Designing a minibinder against Bacillus subtilis YoqJ

The target is YoqJ, an uncharacterized SPbeta prophage-derived protein from Bacillus subtilis.

Target sequence: MKNPTMLKLKDKLLAVIEELITKENKYRFITGGALGTDQAACWCVHILKKKHPHIKNIIATPFKEQDKVWSADQKMWYKRMLNVADEIINVEELDKYKVSGEKPGEFSPAKMQKRNEYMIDHSEAIVAVYDGSKSGTRNCLNYAKKTYLGHQLWRLHPDFNFELDITYFVG

Starting binder sequence: MENLSREEARRRLAELNARRRERSGEPPDKVNSIGFGKMDEALRRAMSTPEGLLEYARVFMPPEDDDPAFIAELEERVRELRAQ

The two are predicted to dock like this:
């Protein structure tokens, strides 16, 4: 991905998150710590915390060493991101989100899914950079639809210059 | 599946959120960001090399947060790789 596209994504994430702060009174923001968009969003929350000091930047990890198999450079980068967070929640340690038969601190697809379910269960709005393709993202949005907990979906469309679309999962 | 007007959907959402806050005793006004599809794959691929990670970090990390220095160390690694 080229730098101009990353800059556009950053600008759109900042705008959406700030609107959630100022117009929707959201102040606790959770990201998953995964490489890619999760980490980008975490840094955008950090930037906005400098302007809105009351907000909380929260990272939900599927297990403590989510970076275990990443490159050394990626691990150093990940550690820096963790240090700007106000709270880190290790989801596999929570009774409701434990995966039976899995060892603590080890990767599994089920732990990634449980981390995503935690984020949906504990949020009222979802920011998604989503093109509609089959993915873990689609699985998470389907989970959100089924919960009837009530979510706003703030969707940025990467194929349409990150155009924002807002929909409501209300049952 | 309900086909509510936008106004009615917002009203029902507010009701659902208020009830969840009431049940929890600590209302979680949280927003989660979920990376998706081709964009997230492209970002992950970019981050997999020192050069791509450097560009990513320059975009998303404010300069005042680069302490201890990460950008300068990664710049040096990129220069070393290009010299090979």
């Amino acid at each position: 991905m080229k730098n101009p596209t990353m800059l556009k994504l950053k600008d759109k994430l900042l705008a959406v998150i700030e609107e959630l702060i100022t117009k929707e009174n959201k102040y606790r923001f959770i990201t998953g710590g995964a490489l890619g968009t999760d980490q980008a969003a975490c840094w955008c929350v950090h930037i906005l915390k400098k302007k809105h000091p009351h907000i909380k930047n929260i990272i939900a990890t599927p297990f403590k060493e989510q970076d275990k198999v990443w490159s050394a450079d990626q691990k150093m980068w990940y550690k820096r991101m963790l240090n700007v967070a106000d709270e880190i929640i290790n989801v596999e340690e929570l009774d409701k989100y434990k995966v039976s038969g899995e060892k603590p601190g080890e990767f599994s697809p089920a732990k990634m899914q449980k981390r995503n379910e935690y984020m949906i269960d504990h949020s009222e709005a979802i920011v998604a950079v989503y093109d509609g393709s089959k993915s873990g993202t689609r699985n998470c949005l389907n989970y959100a639809k089924k919960t009837y907990l009530g979510h706003q979906l703030w969707r940025l469309h990467p194929d349409f210059n990150f155009e924002l679309d807002i929909t409501y999962f209300v049952g | 599946m309900e086909n509510l007007s936008r106004e009615e959907a917002r009203r029902r959402l507010a009701e659902l959120n208020a009830r969840r806050r009431e049940r929890s005793g600590e209302p979680p006004d949280k927003v989660n960001s979920i990376g998706f599809g081709k964009m997230d794959e492209a970002l992950r691929r970019a981050m997999s090399t020192p050069e791509g990670l450097l560009e990513y970090a320059r975009v998303f990390m404010p300069p005042e947060d680069d302490d201890p220095a990460f950008i300068a160390e990664l710049e040096e690694r990129v220069r070393e790789l290009r010299a090979q």

All structures and binding effects here come from computation, not measurement.

1. The starting binder is our first reference, the best design so far, and receives the mutations S33Y and L53Y. S33, on the binder's strand, grazes target I30 and M119; L53, in helix 3, lies against target D73, Q74 and W77. What the pair does, basically, is reduce predicted binding, so it is dropped. Y33 reaches target L13, I17, A41 and V127, while Y53 keeps the leucine's partners. Burying a hydroxyl among nonpolar groups may be costly, but either mutation could be responsible.

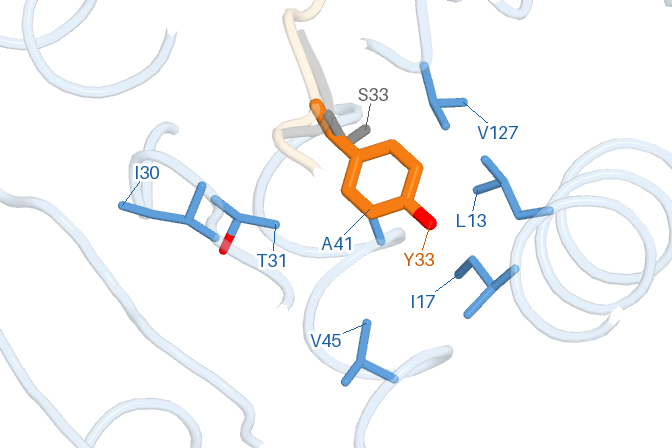
S33Y near target L13, I17, A41 and V127, with the old side chain gray, the new one orange and target residues blue. In every panel, a dashed line is a polar contact in that particular model; the description keeps to bonds found in a majority of the models.

2. Next come K30R and F36G, at opposite ends of the strand. K30 only brushes target R28, and F36 target V127 and A128. This variant is predicted to bind slightly more strongly and becomes the reference. R30 pairs its backbone with target E124, and G36 and binder I34 pair theirs with target V129. Removing the ring may let the strand settle closer to the target.

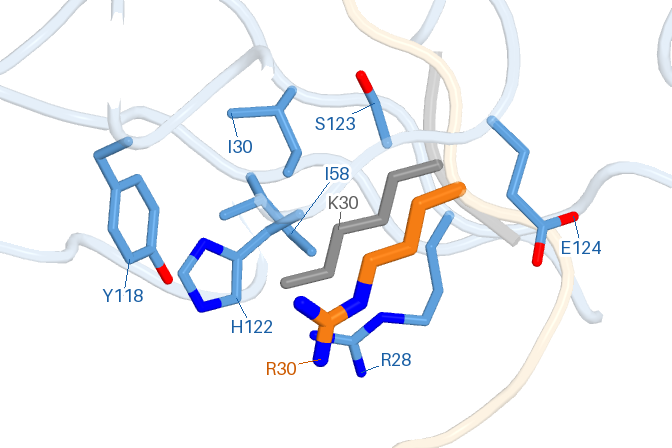
K30R beside target R28, H122, S123 and E124.

3. N17Y and R44Y alter helices 1 and 2. N17 touches target E124 and hydrogen-bonds to the backbone of target G150; R44 rests on target L35. Should these mutations be adopted, the target will probably be held more weakly, according to the prediction, so the reference stands. Y17 bonds to target E124 and Q152 instead of G150, and Y44 stays on L35. These contacts offer no clear explanation.

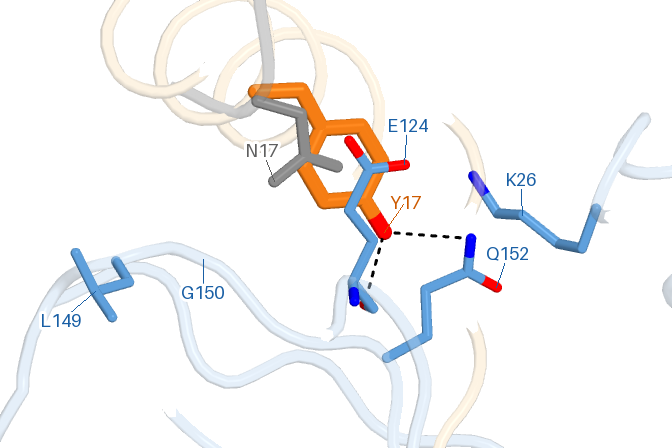
N17Y among target E124, G150 and Q152.

4. This design combines P28E, S48N, E55N and E73F. E55 bonds to the backbone of target N3, while P28, S48 and E73 scarcely reach target R28, Q74 and M76, respectively. Due to these mutations, the modelled interaction is undermined, and none is kept. E28, N48 and N55 bond to target K26, Q74 and M1, respectively, and F73 lies on target D73 and M76. Contacts lost elsewhere, or the loss of proline's rigidity, may outweigh these additions.

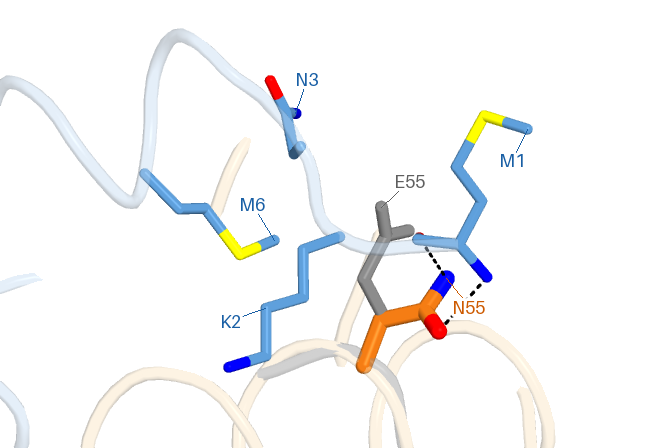
E55N beside target M1, K2, N3 and M6.

5. Consider D29K with A42I. D29, just before the strand, touches target K26 and Y27; A42, in helix 2, has no consistent partner. I'd call the pair a slight loser for predicted binding, and we leave it behind. K29 adds backbone bonds to target Y27 and E124, while I42 still finds no steady contact. A positive charge near target K26 and R28 may be unwelcome.

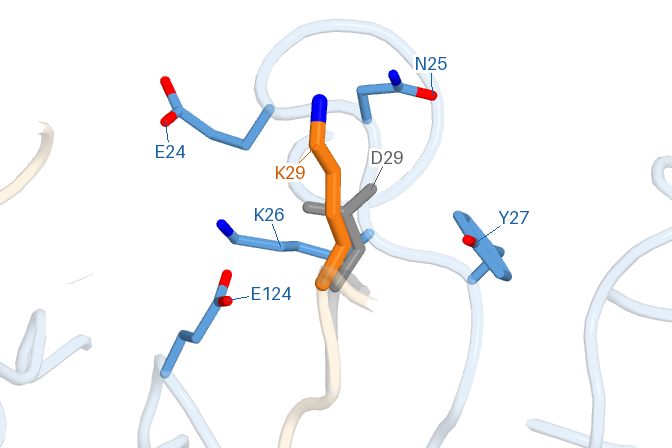
D29K near target N25, K26, Y27 and E124.

6. Now take L4K and N32V. L4 grazes target V170; N32 touches target I30, M119 and I126, bonds to S123 and pairs with the A125 and V127 backbone. What these mutations do is leave computed binding about as it was, so the reference stays. K4 has no stable partner, and V32 pairs with target R28 and I30 instead. The strand appears to shift its register, with no net benefit.

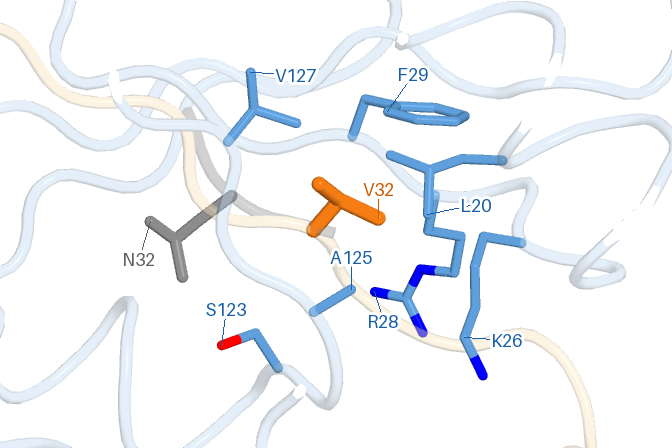
N32V among target K26, R28, F29 and A125.

7. Here R10K, R30K, M61A and D66L come together. R10 forms a salt bridge with target E24, and R30 lies against target R28, H122 and S123. In the loop after helix 3, M61 touches target W43, W77 and R80, and D66 brushes R80. The variant is expected to bind more strongly and becomes the reference. K10 keeps the salt bridge, while K30 adds target I30, I58 and a backbone bond with H122. A61 retains both tryptophans, L66 joins it on W77, and binder D67 now meets R80. Better loop packing is plausible, though no mutation is isolated.

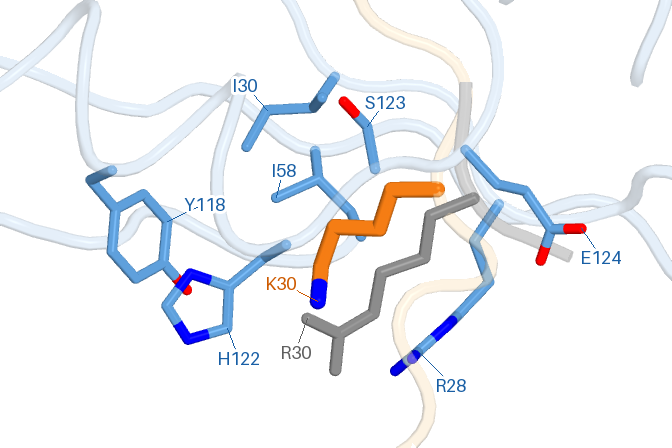
R30K among target R28, I30, I58 and H122.

8. The mutations are Y56F and E73R. Y56, in helix 3, sits among target M6, A40 and W77 and bonds to the target backbone at G36 and A40. E73, in helix 4, faces the like charge of target D73. Should both be adopted, the target is predicted to be held about equally tightly, so neither is retained. F56 keeps the packing but loses the hydrogen bonds, and R73 forms a salt bridge with D73. The effects may cancel, or both may be small.

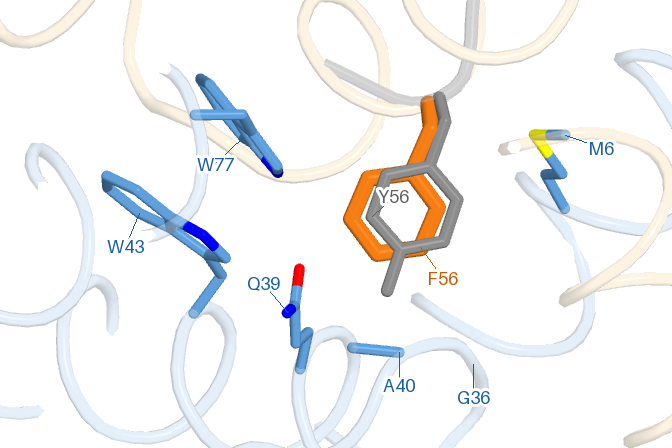
Y56F among target M6, G36, A40 and W77.

9. This design carries M1F, E26R, D29R and A46F. D29 bonds to target Y27 and forms a salt bridge with target R28; binder M1, E26 and A46 have only glancing contacts. Due to this set, the computed interaction is weakened, and the reference holds. R26 bonds to target H122, F46 meets target M1 and M6, and F1 remains peripheral. R29 occupies the site binder K30 held beside R28, suggesting that the lost salt bridge and a displaced strand contribute.

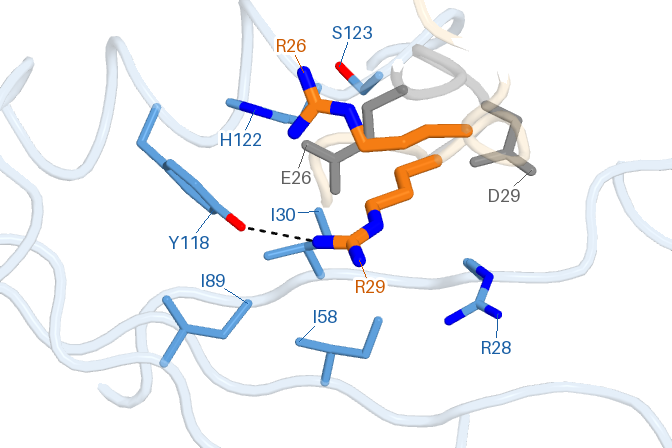
D29R and E26R near target R28, Y118 and H122.

10. Y56F returns, now with M47Q. M47, in helix 2, touches target L35 and bonds through its backbone to target Q74; Y56 bonds to target G36 and A40. I'd call this pair roughly neutral for predicted binding, and it is not carried forward. Q47 adds bonds to target G36 and Q39, while F56 again keeps its packing. Two neutral designs suggest that the hydroxyl at position 56 is dispensable, although compensation is possible in both.

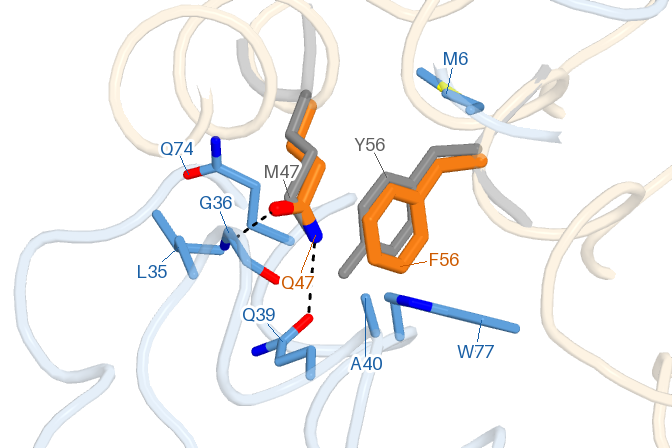
Y56F and M47Q near target L35, G36, Q39 and W77.

11. K30Y and S33F put two rings on the strand. K30 lies against target I30, I58, S123 and the similarly charged R28; S33 only pairs its backbone with target I30. What the pair does is boost predicted binding, giving a new reference. Y30 hydrogen-bonds to R28 and adds packing against target Y118 and H122. F33 nestles among target I17, F29, T31, A41, V45 and V127. Relieved repulsion and nonpolar burial probably help. Unlike the tyrosine in design 1, F33 buries no hydroxyl, though those designs also differ elsewhere.

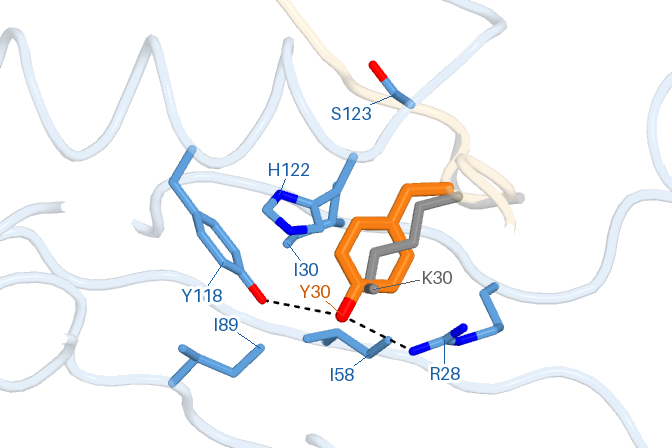
K30Y among target R28, I58, Y118 and H122.

12. Next are L13A and Y30K. L13, in helix 1, spans target E124, G150, H151, Q152, Y168 and V170; Y30 bonds to target R28 and touches target Y118. This variant is modelled to bind slightly less strongly than the reference and is set aside. A13 reaches only G150 and Y168, while K30 loses Y118 and again places a positive charge by R28. Either could account for the decline.

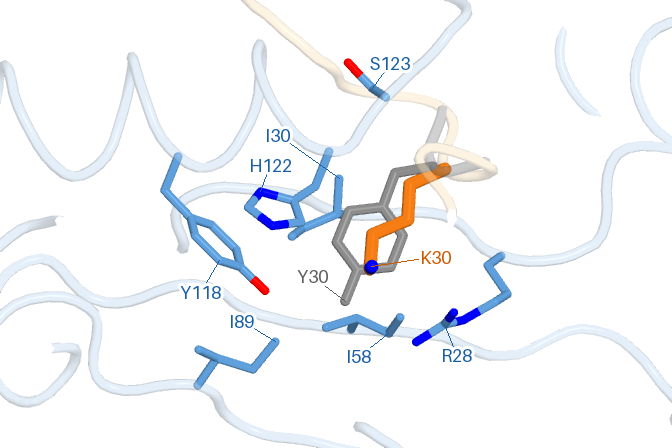
Y30K beside target R28, I30, I58 and Y118.

13. Turn to D29Q and V59T. D29 engages target Y27, R28 and H122; V59, in helix 3, touches target M1, M6, L7 and K10. Should these be adopted, the predicted hold on the target will be about as tight, so we keep the reference. Q29 gives up the R28 salt bridge and meets target E124, suggesting that the bridge is not essential. T59 retains M6, L7 and a backbone bond to target K10, probably because threonine resembles valine in shape.

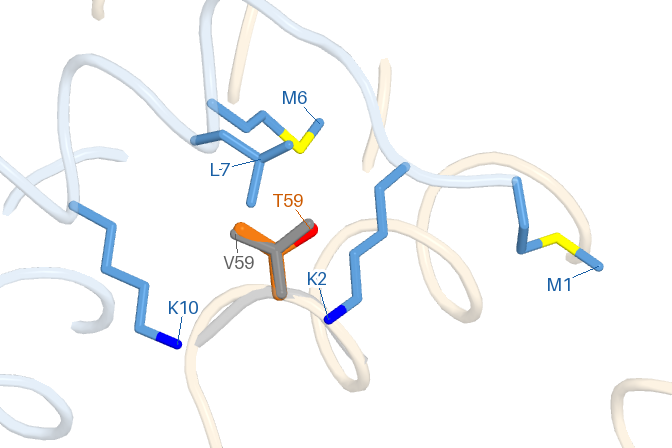
V59T near target M1, M6, L7 and K10.

14. N32R and I34Y enlarge two strand residues. N32 touches target M119, and I34 touches target I126 and T137. Due to the pair, the predicted interaction is slightly undermined, and both are dropped. Backbone pairing survives, R32 bonds to target N116, and Y34 trades I126 for target A128, G136 and C140. Helix 1 loses some packing, so the added bulk may disturb the overall fit.

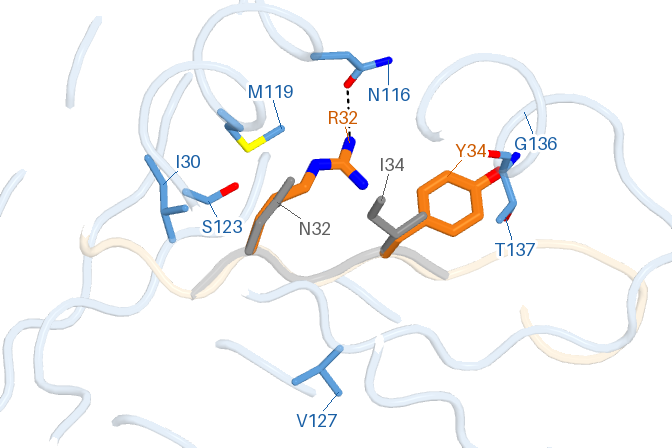
I34Y and N32R near target N116, M119, G136 and T137.

15. N17A now accompanies N32V. N17 rests against target E124, and N32 against target M119. I'd call this combination about neutral for computed binding, and the reference is unchanged. A17 scarcely reaches E124. V32 this time keeps its backbone partners and adds contacts with target I30, S123 and I126. Neither asparagine side chain seems essential.

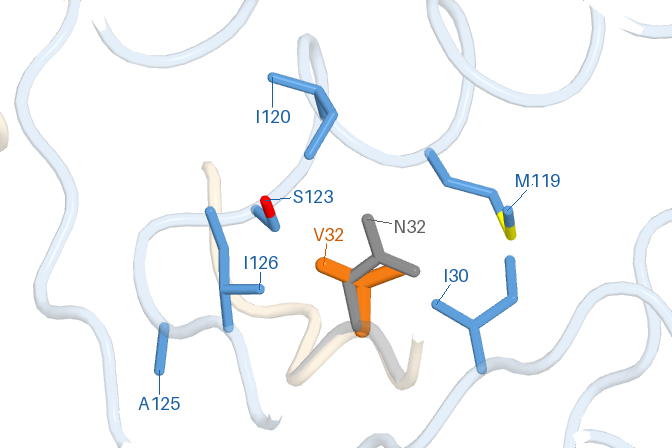
N32V among target I30, M119, S123 and I126.

16. Take I34V with D40H. I34 lies against target I126 and T137; D40, in helix 2, bonds to both the backbone and side chain of target T37. What they do, basically, is leave predicted binding where it was, and neither is kept. V34 preserves the backbone pairing while swapping I126 for target A128, and H40 retains the side-chain bond to T37. Enough of each role apparently survives.

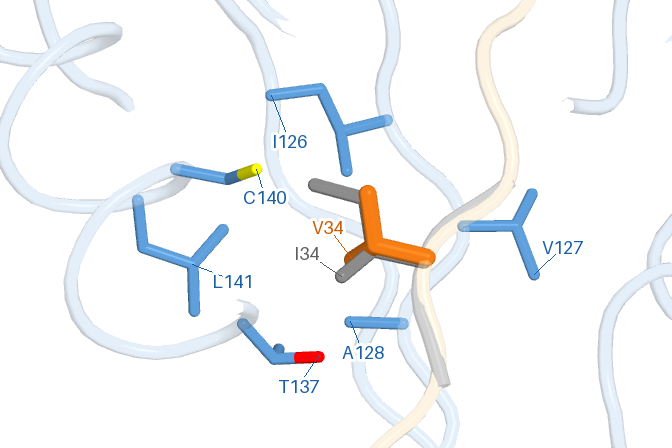
I34V beside target I126, V127, A128 and T137.

The best overall is design 11, predicted to bind far better than the start. It carries R10K, K30Y, S33F, F36G, M61A and D66L.

Final binder sequence: MENLSREEAKRRLAELNARRRERSGEPPDYVNFIGGGKMDEALRRAMSTPEGLLEYARVFAPPEDLDPAFIAELEERVRELRAQ

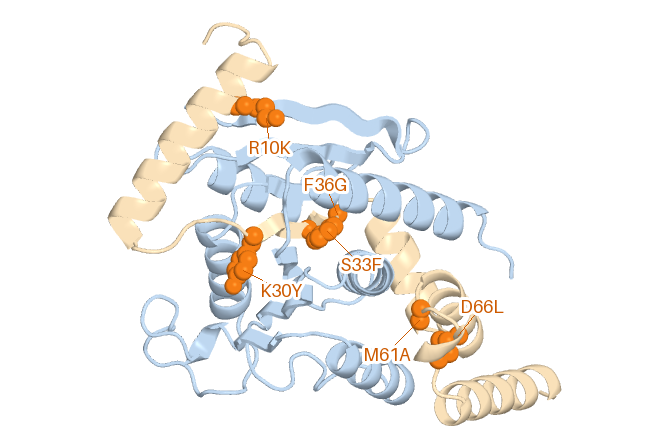
The final complex, with the target pale blue, the binder pale orange and side chains that differ from the start as orange spheres.

The predictions favor a binder whose strand and adjoining loop, positions 30 to 36, pair with the target backbone on both sides, at R28 and I30 and along H122 to V129. They favor tyrosine at 30, beside target R28 and Y118, together with phenylalanine at 33 in the nonpolar pocket. Modest side chains suit the other tested positions here: asparagine or valine at 32, isoleucine or valine at 34, and glycine at 36. Because mutations come in groups, these individual preferences remain inferences.

Around the strand, the favored design places nonpolar L13 against target Y168 and V170, a positive residue at 10 by target E24, and R20 against the target backbone. Binder Y56 and F60 supply aromatic packing around target M6 and A40, while small A61 and nonpolar L66 share target W77. The predictions lean against combinations with a positive residue at 29, bulky residues at 32 and 34, or tyrosines at 33 and 53, and probably against tyrosines at 17 and 44. Extra contacts alone do not ensure stronger predicted binding.